Biochemist: The target is a DUF35 domain-containing protein from Thermoprotei, with this sequence: MNAQWSKNPWNVYKFPGRMEVEKYVYTPGLHGLEFAKALKEGRIVGTKCGDTVYVPPTTFCPDMSRGEVAEVLGPWYIESYTIVYESLDGKPLEKPVVIAVIAPEDAEGALVHYVDADPDEVYIGMPVEPVFKPPEERSGNILDILHFKPTAQS

The starting design is a 77-residue minibinder: SAEVILRRIERILGIVKQQAKFDKSEEGKKKTSQRLRYAADLYKRYLKKKGKSEKEVEEELKKFKKFLKKLWESLFN

Structure prediction before any mutation:
């Protein structure tokens, strides 16, 4: 029953454009305050539209309803990454920085964030988990997540 | 839902096709191989969420991996 894979490998409207993924990641709307509140509490939430959760939250569901706030629990995985070896002024960093597109299994969308991992051991599909700042350092934005780190048990 | 996983697989395969046009280096091939393995892992999870038996999962996953191998060959051979 995998007709989808054998009949139409080039089905364009099943691959939303990079702009749509980036739009969901980069354009918080009415639910942006709920995202900030949850982050300050050490939680990641999205917008539930029927049986689908979108992260980060969006203002409207595809049917133009507002949807509901829902937890995004993961697990999370690295879908793509880059390694930054130099600062903006061209000097080598003492520790390279891993920046990744990190996707949850339980929601549509992804977050872009740092990964605290050895660059030589990072790979696409790697399981990771969020590490939040201490509560007193949180200000209600994506940086309340200090970074993601490799999940110890896989 | 399980359908989120399917849509994610399809997006990954789109990335694979796009990246292979622009990066045929050994590092690019390594990343493509990782993406295809990740897609197979996701498909296995999808099948389990749909309630397939272990035998059904093995059979469907074998078909999917064969498709992935053909995709790899079309991109790099």
């Amino acid at each position: 029953m995998n007709a989808q894979w054998s009949k139409n490998p080039w089905n364009v409207y099943k691959f939303p454009g990079r702009m749509e993924v980036e739009k969901y990641v980069y354009t918080p709307g009415l639910h942006g305050l709920e995202f900030a509140k949850a982050l300050k509490e050490g939680r990641i939430v999205g917008t539930k539209c029927g049986d689908t959760v979108y992260v980060p939250p969006t203002t409207f569901c595809p049917d133009m309803s507002r949807g509901e706030v829902a937890e995004v629990l993961g697990p999370w995985y690295i879908e793509s990454y880059t390694i930054v070896y130099e600062s903006l002024d061209g000097k080598p960093l003492e520790k390279p920085v891993v920046i990744a597109v990190i996707a949850p299994e339980d929601a549509e969308g992804a977050l872009v964030h740092y990964v605290d991992a050895d660059p030589d051991e990072v790979y696409i599909g790697m399981p990771v988990e969020p590490v939040f700042k201490p509560p007193e350092e949180r200000s209600g934005n994506i940086l309340d997540i200090l970074h993601f780190k490799p999940t110890a048990q896989s | 839902s399980a359908e989120v996983i399917l849509r994610r697989i399809e997006r990954i395969l789109g990335i694979v096709k796009q990246q292979a046009k622009f990066d045929k280096s050994e590092e690019g091939k390594k990343k493509t191989s990782q993406r295809l393995r990740y897609a197979a892992d996701l498909y296995k999870r999808y099948l389990k969420k749909k309630g397939k038996s272990e035998k059904e999962v093995e059979e469907e996953l074998k078909k999917f991996k064969k498709f992935l191998k053909k995709l790899w060959e079309s991109l790099f051979n």

Where does it sit?

Structural biologist: Its first two helices cover a patch of target strands and loops. Helix 1 faces the acidic loop around target E105 and E108, while helix 2 lies across target Y77, E79 and Y123 to G125. All structures and binding effects here come from computation, not measurement. We compare each variant with the baseline, the best design so far.

Biochemist: Would the Y38R variant hurt the binder's grip on the target?

Structural biologist: Yes, it is predicted to weaken binding sharply. Binder Y38, on helix 2, rests against target Y77, E79 and G125. With arginine there, no reliable bound arrangement emerges. A positive charge might seem to suit E79, but the flat ring probably matters more.

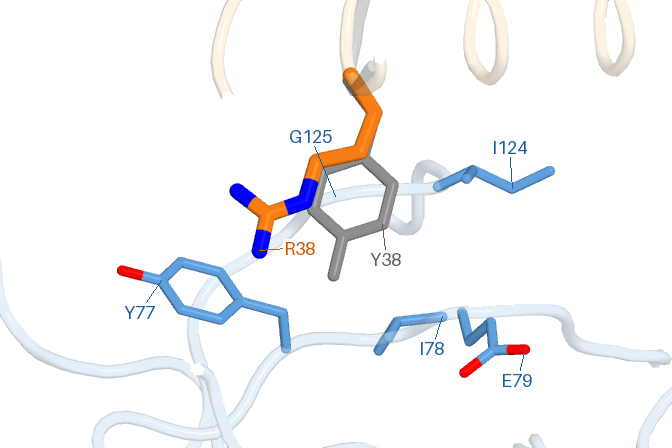
Y38R beside target Y77, E79 and G125, with the old side chain gray, the new one orange and target residues blue. Dashes in these pictures mark polar contacts in a single prediction; the text follows the consensus of the predictions, so the two can differ.

Biochemist: Indicate whether Y38I raises, lowers, or preserves binding.

Structural biologist: It lowers predicted binding greatly, again leaving the binder's placement uncertain. Isoleucine is hydrophobic but short and branched, so it probably cannot span the surface tyrosine covers.

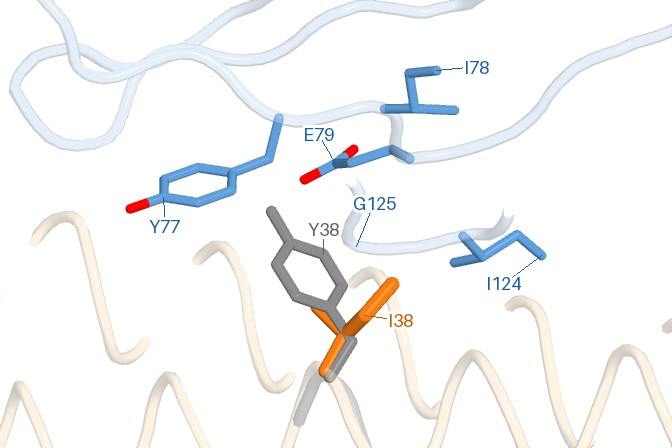
Y38I laid onto the baseline pose, near target Y77, E79 and G125.

Biochemist: Assess whether F67W damages binding.

Structural biologist: It doesn't; predicted binding is stable. Binder F67, on helix 3, touches target P9. The binder shifts and the larger tryptophan finds no lasting partner, so that contact looks dispensable.

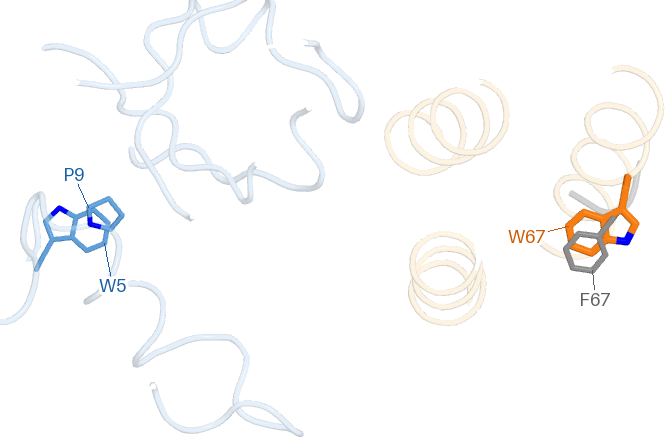
F67W with target W5 and P9.

Biochemist: Choose one label for K31Q: beneficial, detrimental, or neutral.

Structural biologist: Neutral, by prediction. Binder K31, on helix 2, leans on target I124, and glutamine does likewise after a shift in pose. The lysine's charge seems unnecessary.

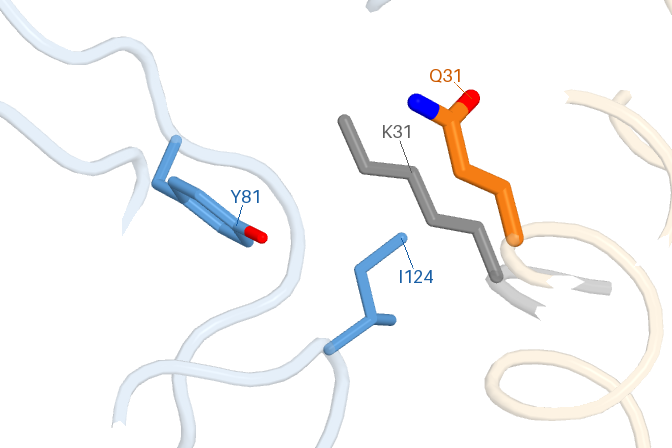
K31Q with target Y81 and I124.

Biochemist: Tell me whether R35Q affects how the binder binds.

Structural biologist: It seems to: predicted binding weakens. Both side chains meet target I124 from helix 2, but the binder moves. Its V4 gains contact with target D106, and its K49 swaps a salt bridge with E105 for one with D106. These changes don't clearly explain the loss.

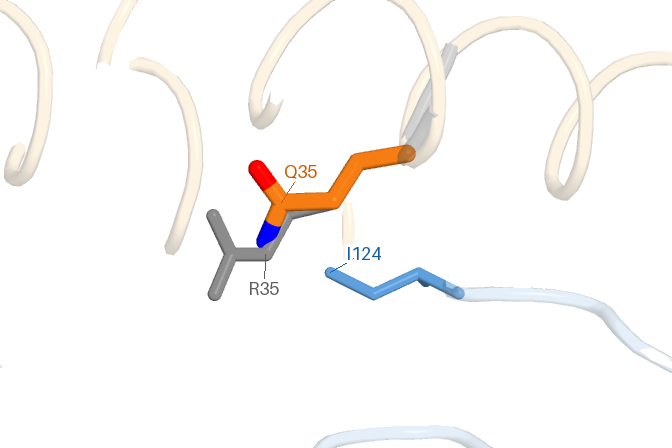
R35Q near target I124, with the old binder laid onto the new pose.

Biochemist: Would I9A hurt the binder's grip?

Structural biologist: No, modelled binding holds steady. Neither isoleucine nor alanine at this helix 1 position keeps in contact with the target. As the pose adjusts, binder I12 reaches target E79 and binder K49 loses its salt bridge to E105, with little net effect.

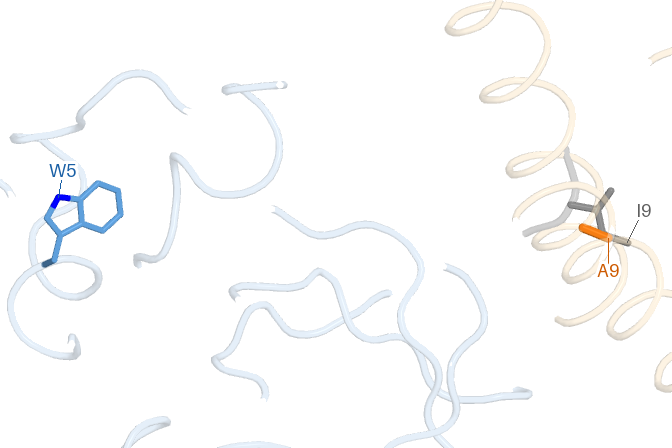
I9A with target W5.

Biochemist: Does Q34R raise, lower, or preserve binding?

Structural biologist: It lowers predicted binding severely. Binder Q34, on helix 2, sits against target Y123 and hydrogen-bonds to the backbone of I124. Arginine yields no trustworthy complex. A backbone partner demands precise geometry, which the longer side chain may be unable to meet.

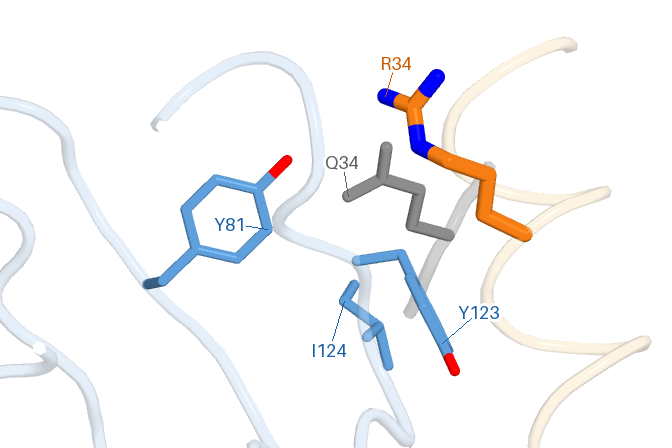
Q34R with target Y81, Y123 and I124.

Biochemist: Assess whether R8K damages binding.

Structural biologist: It doesn't; predicted binding improves. Binder R8, on helix 1, forms a salt bridge with target E79 and hydrogen-bonds to the backbone of A107 and G109. Lysine instead bonds to the backbone of P104 and A107 and lies against E105. Its compact charged tip may fit this loop better.

The binder also shifts: V4 meets target D106, K49 trades its E105 salt bridge for D106, and R45 stops packing against target Y77. R8K joins the baseline.

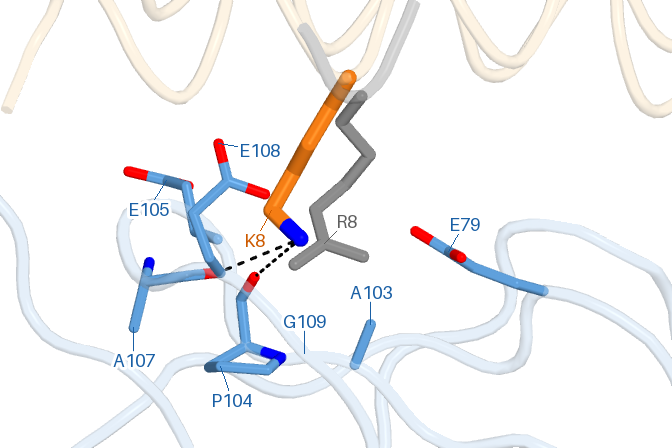
R8K with target E79, P104, E105, A107 and G109.

Biochemist: Is K31L beneficial, detrimental, or neutral?

Structural biologist: Neutral, as modelled. The pose moves, but leucine keeps the contact with target I124. A more hydrophobic partner for that isoleucine brings no evident gain.

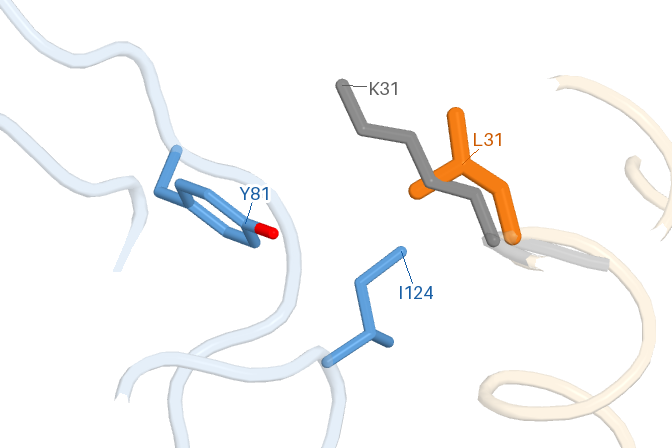
K31L with target Y81 and I124.

Biochemist: Tell me whether R11K affects binding.

Structural biologist: It seems to: predicted binding weakens greatly. In this baseline, R11 on binder helix 1 forms a salt bridge with target E108. Lysine holds no steady contact, the pose shifts, and binder Y38 loses a hydrogen bond it now has with target E79. Charge alone appears insufficient; arginine's reach and forked tip probably count.

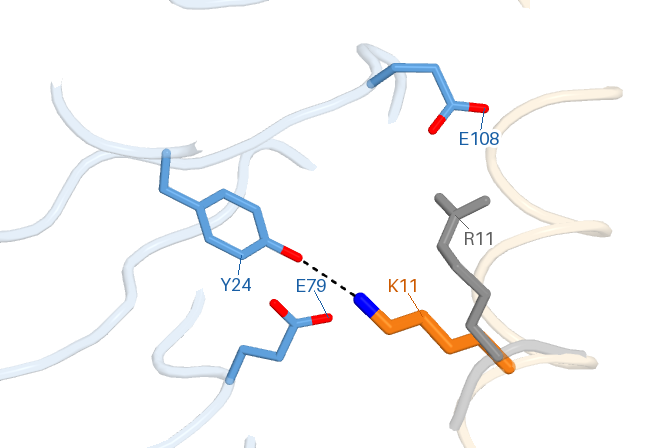
R11K with target Y24, E79 and E108.

Biochemist: Would Y38R hurt the binder's grip with K8 in place?

Structural biologist: Yes, predicted binding falls steeply. Arginine still touches target Y77 and G125, but loses tyrosine's packing and hydrogen bond with E79. The binder shifts, and its I5 leaves target E105. Tyrosine's ring and hydroxyl seem to suit this spot together.

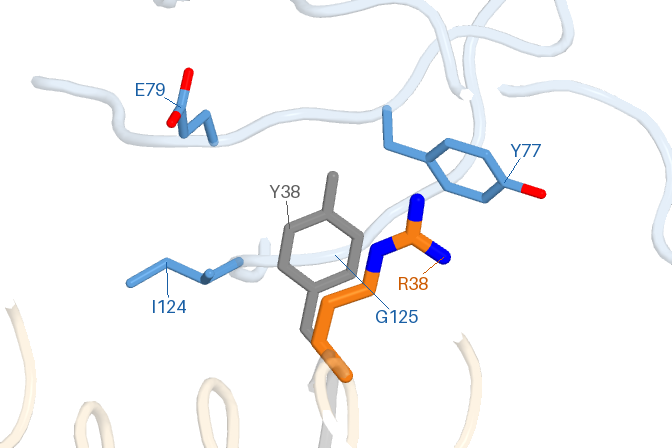
Y38R with target Y77, E79, I124 and G125.

Biochemist: Indicate whether R11N raises, lowers, or preserves binding.

Structural biologist: It lowers computed binding by a wide margin. Short, neutral asparagine gives up the salt bridge to target E108 and only grazes target F15. As with lysine, losing that bridge is the likely cost.

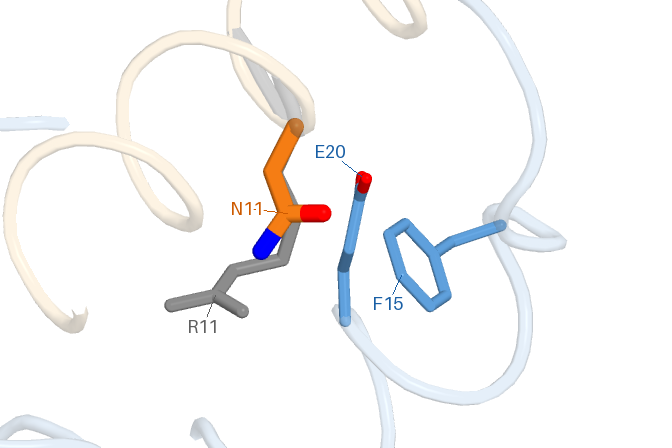
R11N near target F15 and E20, with the old binder laid onto the new pose.

Biochemist: Assess whether Q34R damages binding on the current baseline.

Structural biologist: It does; predicted binding suffers heavily. Glutamine's contacts with target Y123 and the I124 backbone again give way to an uncertain placement. Having K8 doesn't rescue this mutation.

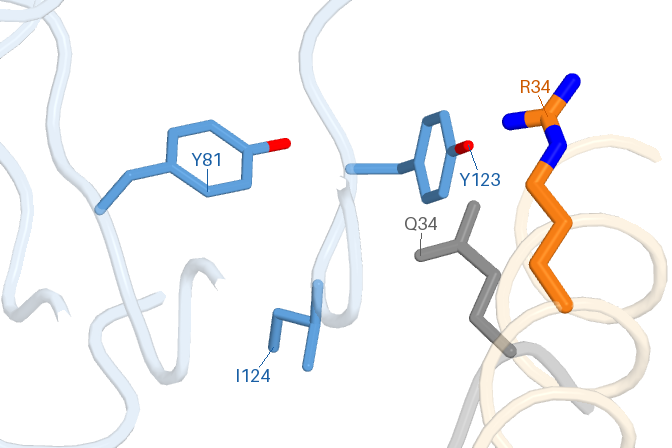
Q34R on the K8 baseline, with target Y81, Y123 and I124.

Biochemist: Choose a label for K31I: beneficial, detrimental, or neutral.

Structural biologist: Predicted to be neutral. Isoleucine also rests on target I124, and a shift lets binder K49 regain its salt bridge with target E105. Position 31 seems to accept charged, polar and hydrophobic side chains alike.

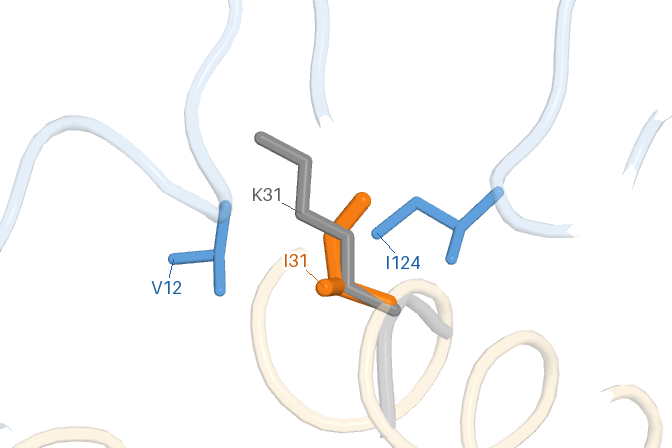
K31I near target V12 and I124, with the old binder laid onto the new pose.

Biochemist: Does R35N affect binding?

Structural biologist: It seems to: predicted binding drops drastically. Arginine lies along target I124, whereas asparagine gives no dependable docking. It is shorter even than glutamine and may not reach that surface.

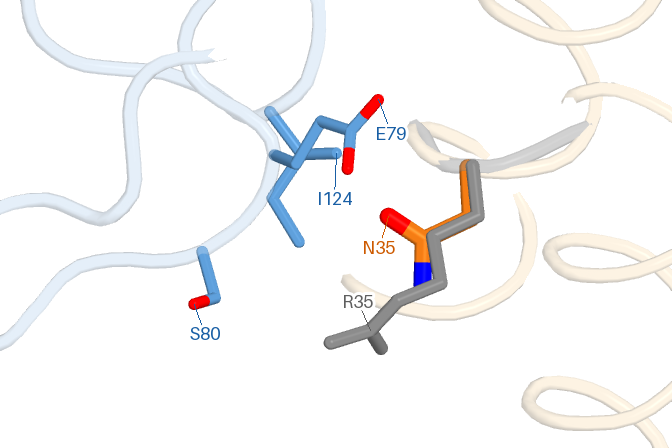
R35N laid onto the baseline pose, near target E79, S80 and I124.

Biochemist: Would Q34L hurt the binder's grip?

Structural biologist: Yes, the predicted loss is large, and no convincing complex forms. Leucine might cover target Y123, but its side chain cannot hydrogen-bond to the I124 backbone. Together with arginine, this suggests the position needs both glutamine's size and its amide.

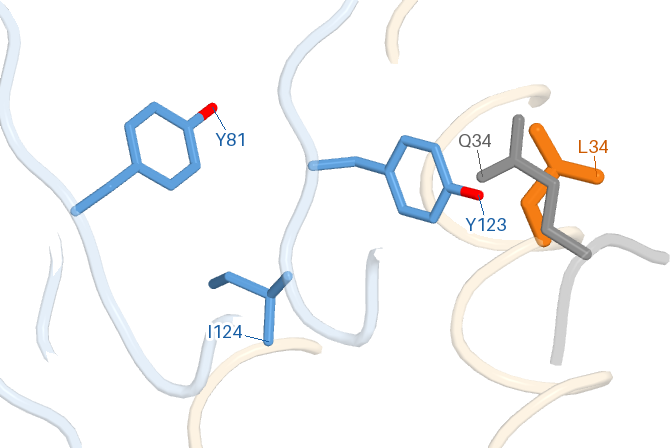
Q34L with target Y81, Y123 and I124.

Biochemist: Indicate whether R35W raises, lowers, or preserves binding.

Structural biologist: It lowers predicted binding greatly. Tryptophan keeps the contact with target I124 and adds E79, but the binder takes a different pose. The rigid ring may not fit the original arrangement.

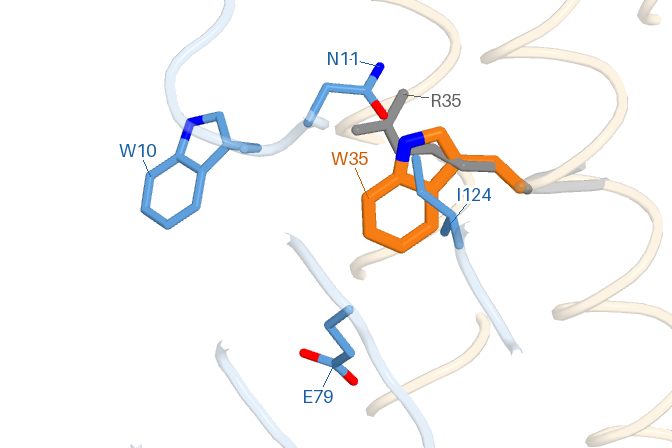
R35W near target W10, N11, E79 and I124, with the old binder laid onto the new pose.

Biochemist: Assess whether R35Q damages binding alongside K8.

Structural biologist: It does; predicted binding suffers, though less than with asparagine or tryptophan. Glutamine still meets target I124. The pose shifts, binder R45 settles back against target Y77, and binder K8 stops packing on E105. Every replacement at 35 removes a long, positive side chain, so reach and attraction to the acidic site may both contribute.

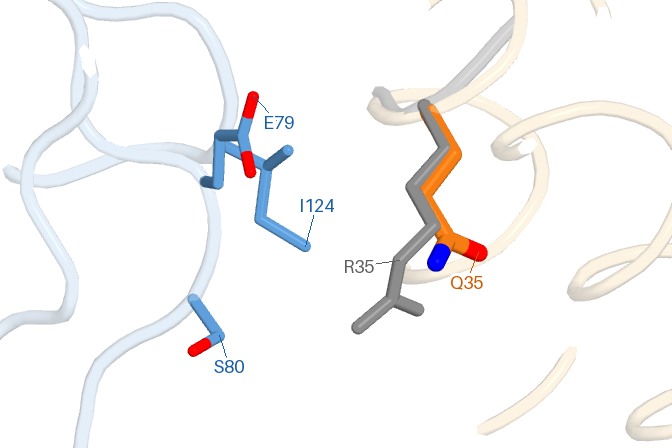
R35Q with target E79, S80 and I124.

Biochemist: Is D41N beneficial, detrimental, or neutral?

Structural biologist: Beneficial, with a large predicted gain. Binder D41, on helix 2, has no persistent target contact, and asparagine merely brushes Y77. Nearby, however, binder L42 now packs against Y77, and binder K49 gains packing and a salt bridge with target E105. Removing a negative charge plausibly eases repulsion from the acidic surface and helps the helix settle. D41N joins the baseline.

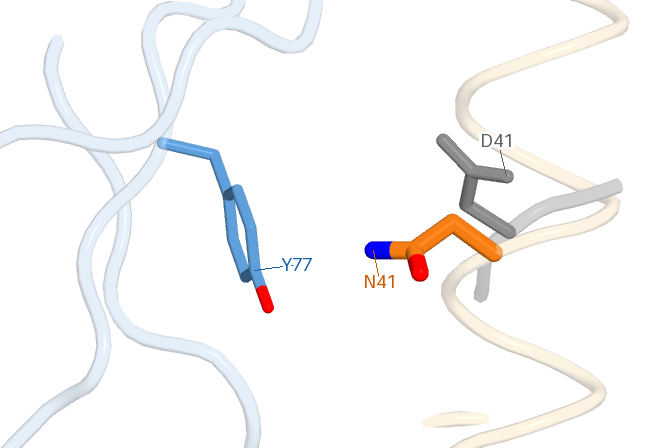
D41N with target Y77.

Biochemist: Which design comes out best overall?

Structural biologist: R8K/D41N, which has a confidently modelled interface and is predicted to bind far better than the start: SAEVILRKIERILGIVKQQAKFDKSEEGKKKTSQRLRYAANLYKRYLKKKGKSEKEVEEELKKFKKFLKKLWESLFN

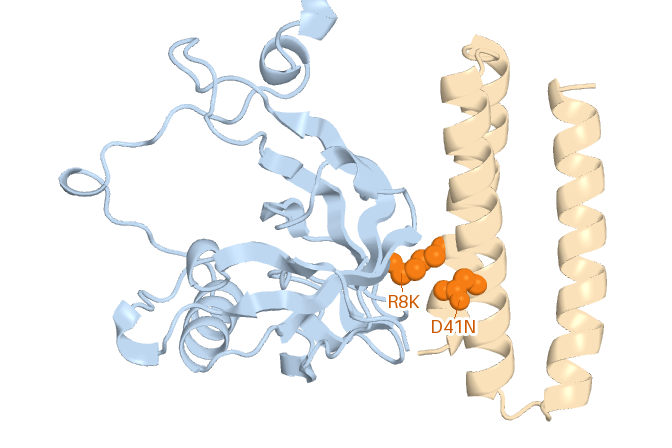
The whole final complex, with the target pale blue, the binder pale orange and the R8K/D41N side chains as orange spheres.

Biochemist: So what does this target want from a binder?

Structural biologist: The predictions favor positive side chains around its acidic loop, each of a particular shape. Binder position 8 prefers lysine, bonding to the backbone of target P104 and A107, while position 11 needs arginine for E108. Binder R7 also pairs with E108, R45 with E105, and K49 with E105 and D106, while V4 and I5 pack against the loop. Those positions were not varied, so their individual importance is unknown.

On helix 2, the predictions favor glutamine at 34 for the target's I124 backbone, arginine at 35 along I124, and tyrosine at 38 across Y77, E79 and G125. Position 41 does better with a neutral amide than an acid, with binder L42 packing beside it on target Y77. Binder positions 9, 31 and 67 tolerate the changes tried, without gain.

The models argue against a negative charge at 41, and against giving up R11, Q34, R35 or Y38, even for side chains of similar charge or hydrophobicity.